Client: The target is ribosomal large subunit pseudouridine synthase B, possibly just one domain of it.

Target sequence: MQALKYTSREVNRNFRIKVSGLGIHELKGFTGFVGLVGSELANNLLDRAFRSRADKVECKLRRGLKITFYYK

Starting minibinder: MSLSIRRSFGILGNALKYLFRSFPRLQRKMERKFRKAVASEDPKELRKFVREAKREVKKAAKKLSKDEREDMLFYGKEFAENMESVIRPYEAQ

Here is the predicted structure of the unmutated complex.
């Protein structure tokens, strides 16, 4: 299991995270995100989110699943 | 249990694995208990599991550095909130 590059505190300071999509109950925050994608993909997506200049970053995944990062 | 609820608990099972990543024996124990609680299809057993997980997080986090402890406590609180958000609509079925 790859260690995350970011603490949940760092991530939560900068983003509100929503995990949603077809066939799941909506999950919130860092735990829903890491549970869905695992730590390796989580690091990649966080790198993208931190580099983004948009108020909202949507990451569409397979099977209708989505992670949305909202900048705080 | 509906498929969407079961999938959501699957995601939370993976989150649980990361939550206890620094404590491999505890991680395996908690994963086993989680699987049993989900298999029971009983909201009371799921809530019992959540209470136990919160106690184990508090106890285990004391063994970590200050920054790692705060991170684990935050992650654990959020895990419990997500569990409740899935258990609540499940009870309503």
């Amino acid at each position: 299991m790859q260690a995350l590059k970011y603490t949940s505190r760092e991530v939560n300071r900068n983003f509100r995270i929503k995990v949603s999509g077809l066939g799941i109950h909506e999950l919130k925050g860092f735990t829903g995100f890491v549970g869905l994608v695992g730590s390796e993909l989580a690091n990649n997506l966080l790198d993208r989110a931190f580099r983004s200049r948009a108020d909202k970053v949507e990451c569409k995944l397979r099977r209708g699943l989505k992670i949305t990062f909202y900048y705080k | 249990m509906s498929l969407s609820i079961r999938r959501s608990f699957g995601i939370l099972g993976n989150a649980l694995k990361y939550l206890f990543r620094s404590f491999p024996r505890l991680q395996r124990k908690m994963e086993r208990k989680f699987r049993k609680a989900v298999a029971s299809e009983d909201p009371k057993e799921l809530r019992k599991f959540v209470r136990e997980a919160k106690r184990e997080v508090k106890k285990a986090a004391k063994k970590l550095s200050k920054d790692e402890r705060e991170d684990m406590l935050f992650y654990g609180k959020e895990f419990a909130e997500n569990m409740e958000s899935v258990i609540r609509p499940y009870e309503a079925q």

Consultant: Every structure and binding change we discuss is a computational prediction, unconfirmed by measurement.

Client: For the first round, how do the binder mutations E78L and N82A together affect recognition of the target?

Consultant: Predicted recognition suffers badly. In the starting binder's fourth helix, E78 hydrogen-bonds to the backbone of the target's F30 and T31, and N82 to its T31 and K28 backbone. The variant has no reliable docked position. Neither new side chain can hydrogen-bond, a likely cause, though their effects can't be separated.

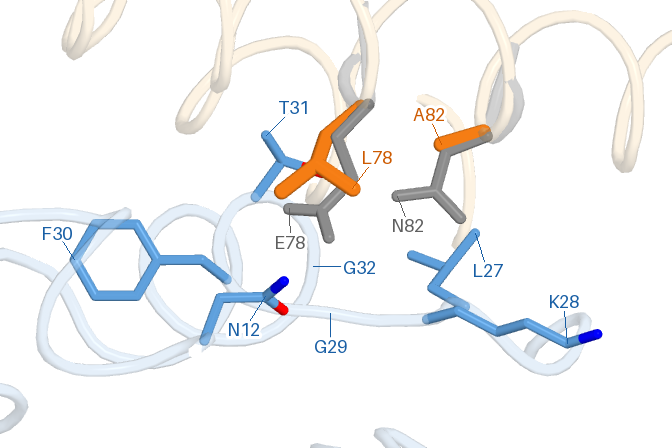
E78L and N82A overlaid on the earlier pose near target K28 to T31, with old side chains gray, new ones orange and target residues blue. These views use one predicted model apiece and draw its polar contacts as dashes; the description keeps to bonds found in a majority of the models.

Client: What is your verdict on S4R: a help, a hindrance, or neither?

Consultant: A predicted help, so it enters the baseline, our best design so far. Serine and arginine at this first-helix position both lie against the target's G23 and I24. The longer side chain may cover that loop better, but the unchanged partners leave the gain unexplained.

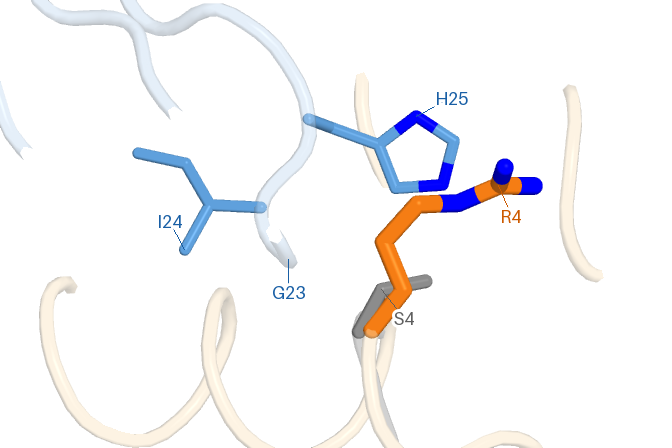
S4R beside target G23, I24 and H25.

Client: If I dropped L3V with E78K from the panel, would I miss a better binder?

Consultant: No, predicted binding declines steeply. The binder's L3 only grazed the target's G23, whereas E78 bonded to its F30 and T31, and the variant finds no convincing placement. I suspect the lysine, which cannot accept hydrogen bonds as glutamate does, but it isn't tested alone.

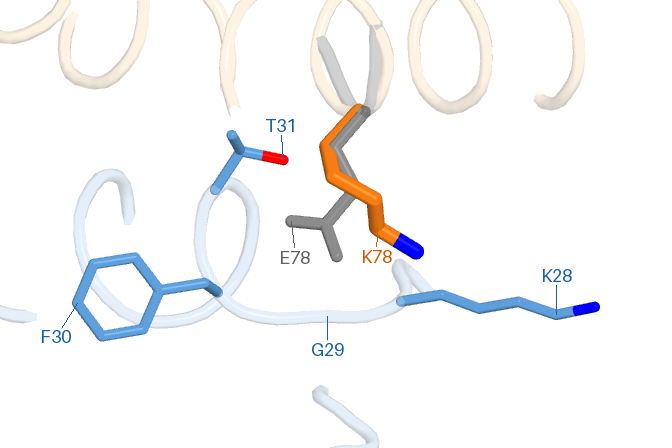
E78K overlaid on the earlier pose near target K28 to T31.

Client: Is Y18P tolerated without loss of affinity?

Consultant: Yes, predicted affinity even improves, and it joins the baseline. The first-helix tyrosine touched the target's L4, V34 and S39 and bonded to the L4 backbone; proline merely brushes L4 and V34. Meanwhile the binder's E70 and D71 gain contacts with the target's R9. Perhaps losing the ring lets the binder settle differently, since the local contacts alone don't explain it.

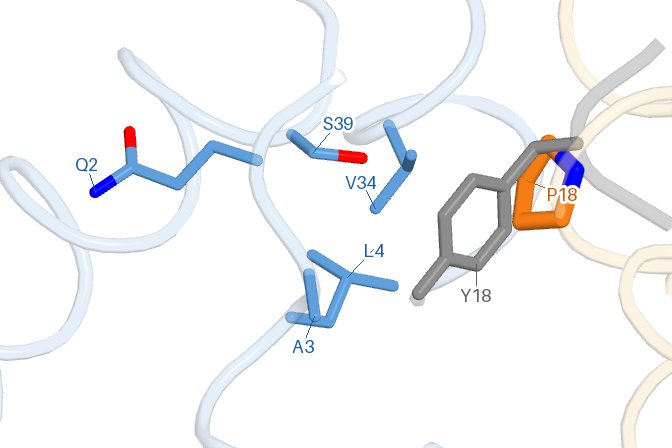
Y18P near target L4, V34 and S39.

Client: Imagine the baseline with only A15Q added. How would its affinity compare?

Consultant: Much lower, by prediction. The first-helix alanine sat against the target's T31, and glutamine also reaches G32. However, the binder's I11 loses the target's G35 and L36, and its N14 loses a bond to the G35 backbone. The extra bulk probably pries this patch apart.

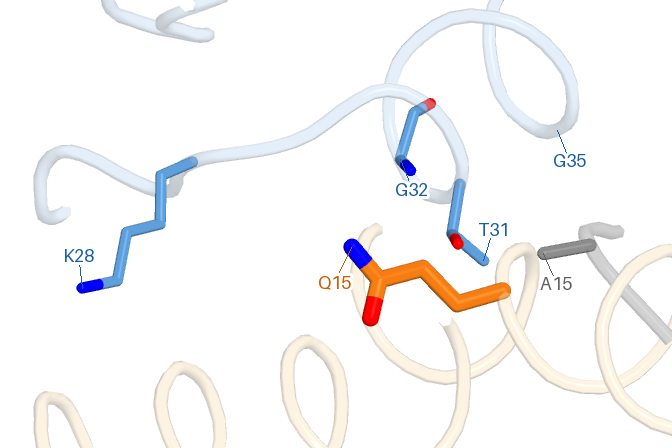
A15Q beside target T31, G32 and G35.

Client: Could you help me understand what E78R does to recognition?

Consultant: Predicted recognition suffers severely, with no dependable bound arrangement. This isolates the binder's position 78. The target's F30 and T31 begin a helix, where exposed backbone NH groups typically welcome a carboxylate. Arginine, a positively charged donor, presumably cannot take over glutamate's bonds there.

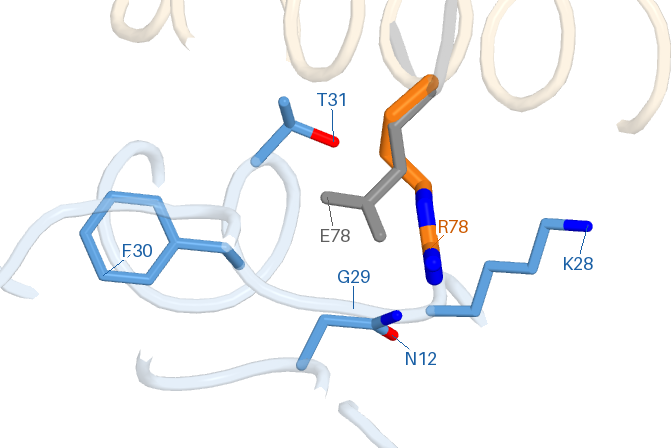
E78R overlaid on the earlier pose near target K28 to T31.

Client: Is F74E with P89A a help, a hindrance, or neither?

Consultant: A help in the predictions, and both fourth-helix mutations enter the baseline. F74 rested against the target's S8, R9 and N12; glutamate keeps R9 and hydrogen-bonds to N12, plausibly suiting that polar, positive patch. A89 meets the target's H25 more fully than proline did, and the binder's S85 gains a bond to H25. Either mutation could be responsible.

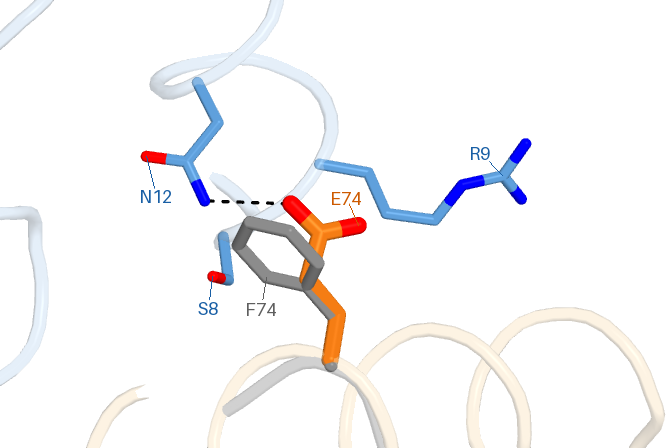
F74E beside target S8, R9 and N12.

Client: I'm tempted to skip P18E with V86A. Would that mean missing a better binder?

Consultant: No, the modelled binding is far weaker. E18 makes more contact with the target's L4 and V34 than proline did, but puts a charge beside greasy side chains. A86 largely gives up valine's contact with the target's H25, and the binder's D71 loses its bonds to the target's S8 and R9 backbone. Both mutations could contribute.

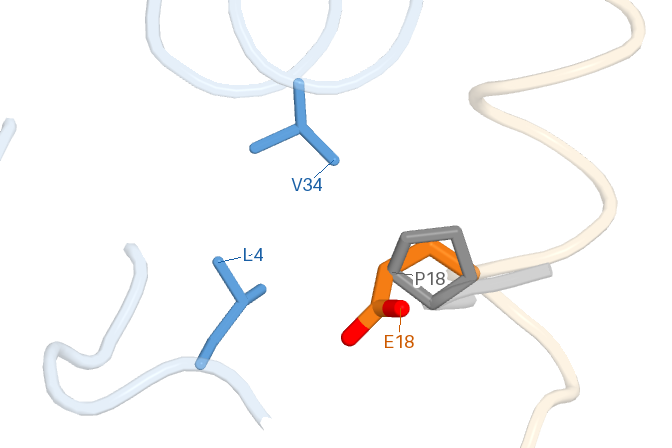
P18E beside target L4 and V34.

Client: Does the binder tolerate E78T without losing affinity?

Consultant: No, predicted affinity falls. Threonine still touches the target's T31 but seems too short for glutamate's bonds to F30 and T31. The binder's E81 also loses its salt bridge to the target's K28, and its N82 the bond to T31.

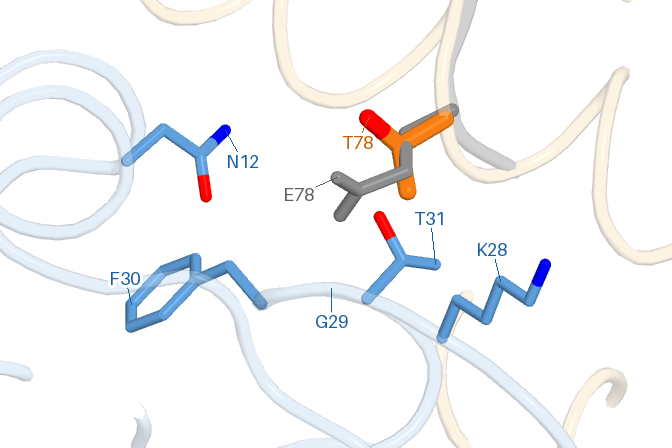
E78T near target K28 to T31.

Client: How would a version differing from the baseline only by S85Q compare?

Consultant: Its computed affinity is much lower. The fourth-helix serine bonded to the target's H25, whereas glutamine bonds to the target's E26 backbone. The binder's S8 also loses its bond to the H25 backbone, and its R4 leaves the target's I24. The longer side chain apparently upsets the fit along this loop.

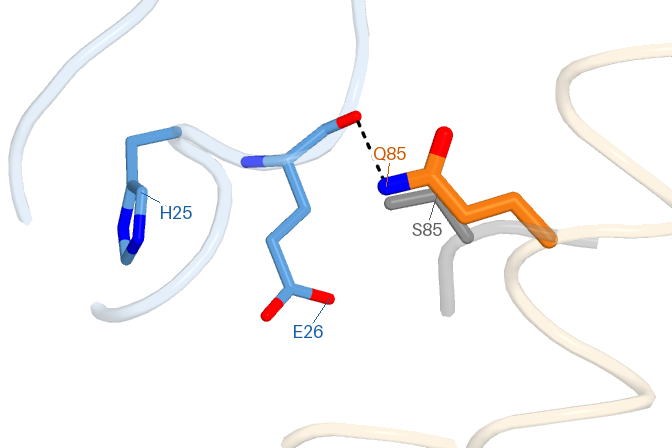
S85Q beside target H25 and E26.

Client: What effect do R4Q and R7E together have on recognition?

Consultant: Recognition is predicted to suffer greatly. Both first-helix arginines touched the target's I24, with R4 bonding to its backbone. Their replacements move to the target's L22, and E7 forms salt bridges with its R62 and R63, while the binder's I11 loses I24. The new charge pairs seemingly can't make up for leaving I24, though neither mutation is isolated.

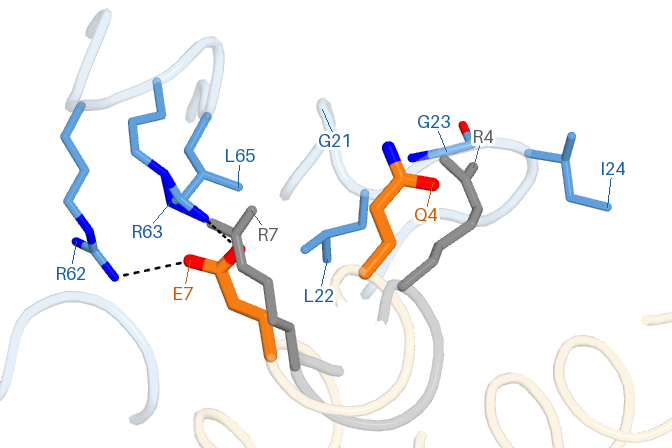
R4Q and R7E near target L22 to I24, R62 and R63.

Client: And your verdict on L12F?

Consultant: A large predicted hindrance. The first-helix leucine nestled against the target's L27, which phenylalanine scarcely reaches. The binder's R4 and S8 also lose contacts along the target's G23 to H25. Both side chains are hydrophobic, so shape is the likely problem.

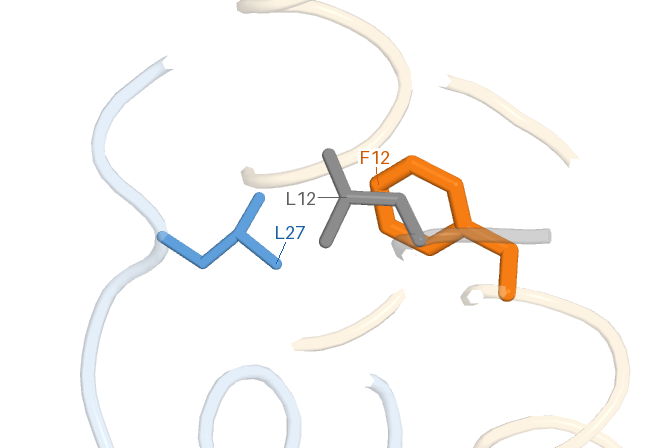
L12F beside target L27.

Client: Would leaving out S85T cost me a better binder?

Consultant: No, predicted binding drops sharply. Threonine keeps a hydroxyl, yet loses serine's bonds to the target's H25 and only skims H25 and E26. The binder's V86 loses H25 too. As with glutamine, the site seems to lack room for anything larger than serine.

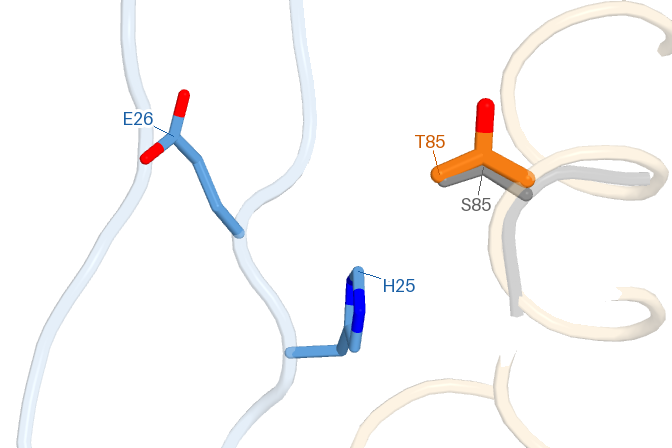
S85T beside target H25 and E26.

Client: Are L3R and N82L tolerated together?

Consultant: No, much of the predicted affinity is lost. The binder's position 3 stays marginal, grazing the target's G23. L82 touches the target's L27, K28 and T31 but cannot make asparagine's bonds to the K28 backbone and T31. Those missing bonds are my suspicion, although L3R may contribute.

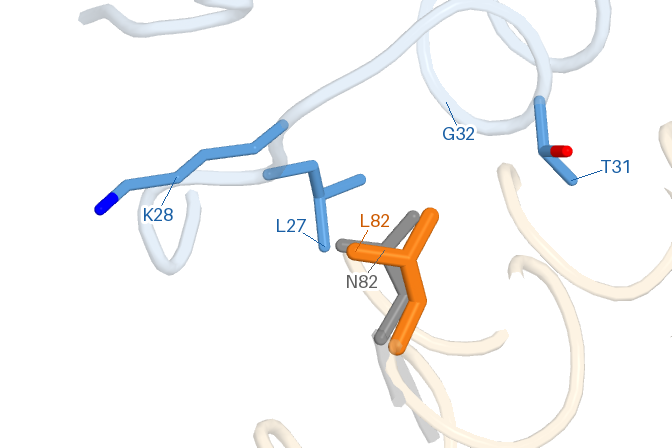
N82L among target L27, K28, T31 and G32.

Client: Suppose the baseline carried R7M and A15Q. How would affinity compare?

Consultant: It is expected to be far lower. Methionine has only a light touch on the target's I24, where R7 rested. Q15 adds bonds to the target's T31 and V34 backbone, which alanine couldn't make, but the binder's N14 again loses its G35 bond. That echoes the earlier A15Q round and suggests crowding, without clearing R7M.

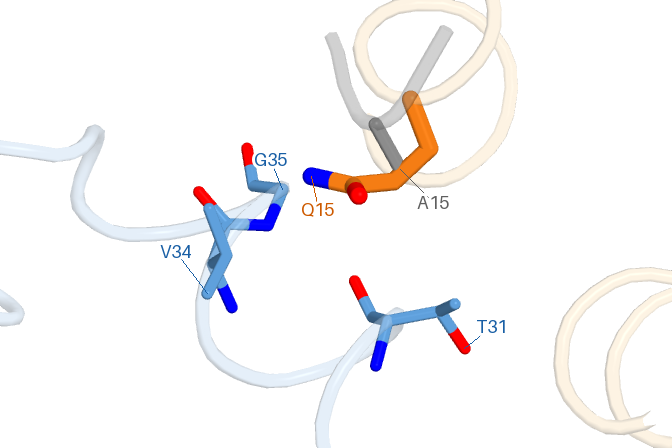
A15Q beside target T31, V34 and G35.

Client: How does D71K affect recognition?

Consultant: Predicted recognition suffers heavily. The fourth-helix aspartate bonded to the backbone of the target's S8 and R9, at the start of another helix; lysine keeps only the contact with T7. The binder's E74 also loses its bond to the target's N12. This positive patch probably needs an acidic acceptor.

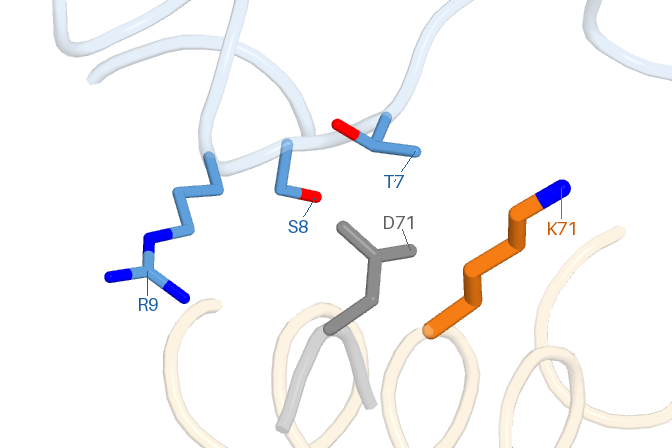
D71K beside target T7, S8 and R9.

Client: Would Y75F with S85K help, hinder, or neither?

Consultant: They hinder strongly in the predictions. In the fourth helix, F75 keeps tyrosine's contacts with the target's F30 and T31 but loses S8. K85, like glutamine earlier, trades the target's H25 for the E26 backbone, and the binder's R4 and I11 lose I24. The resemblance points to S85K, leaving Y75F's own effect unknown.

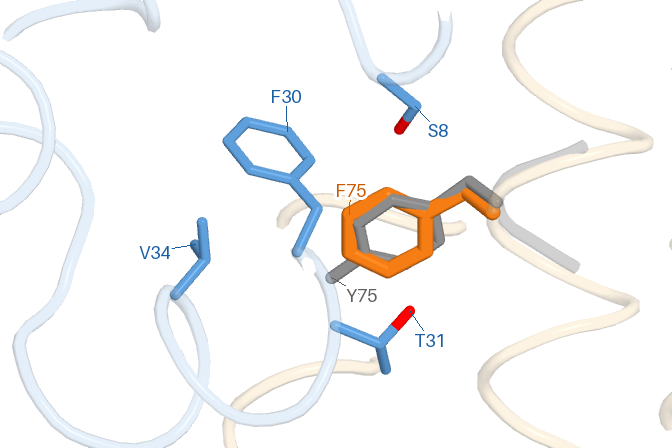
Y75F near target S8, F30, T31 and V34.

Client: Which design comes out best overall?

Consultant: The one carrying S4R, Y18P, F74E and P89A. It is predicted to bind far better than the start, with a confidently modelled interface.

Final sequence: MSLRIRRSFGILGNALKPLFRSFPRLQRKMERKFRKAVASEDPKELRKFVREAKREVKKAAKKLSKDEREDMLEYGKEFAENMESVIRAYEAQ

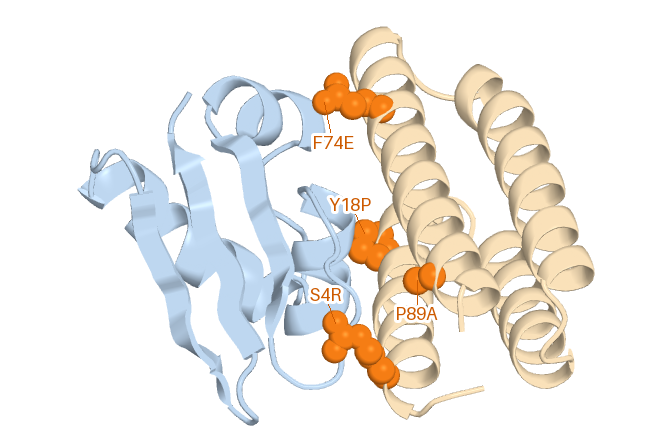
The final complex, with the target pale blue, the binder pale orange and side chains that differ from the start as orange spheres.

Client: So what does this target want from a binder?

Consultant: The predictions favor acidic side chains on the binder's fourth helix, facing the starts of target helices: E78 at F30 and T31, and D71 at S8 and R9. Around them, the best design has E70 and E74 at the target's R9, E81 at its K28, and N82 hydrogen-bonding to its K28 and T31.

Along the target's G23 to L27 loop, they favor arginine at binder position 4, leucine at 12 and a small serine at 85, with R7, S8, I11, V86 and A89 completing the fit. Alanine suits binder position 15, and proline fares better than tyrosine at 18.

They argue against positive charge at binder positions 71 and 78, a shorter side chain at 78, and extra bulk at 12, 15 or 85. Hydrophobic replacements at 82 also look unfavorable, though they appear only in pairs. Throughout, a new contact is a poor bargain when it comes with the loss of established backbone hydrogen bonds nearby.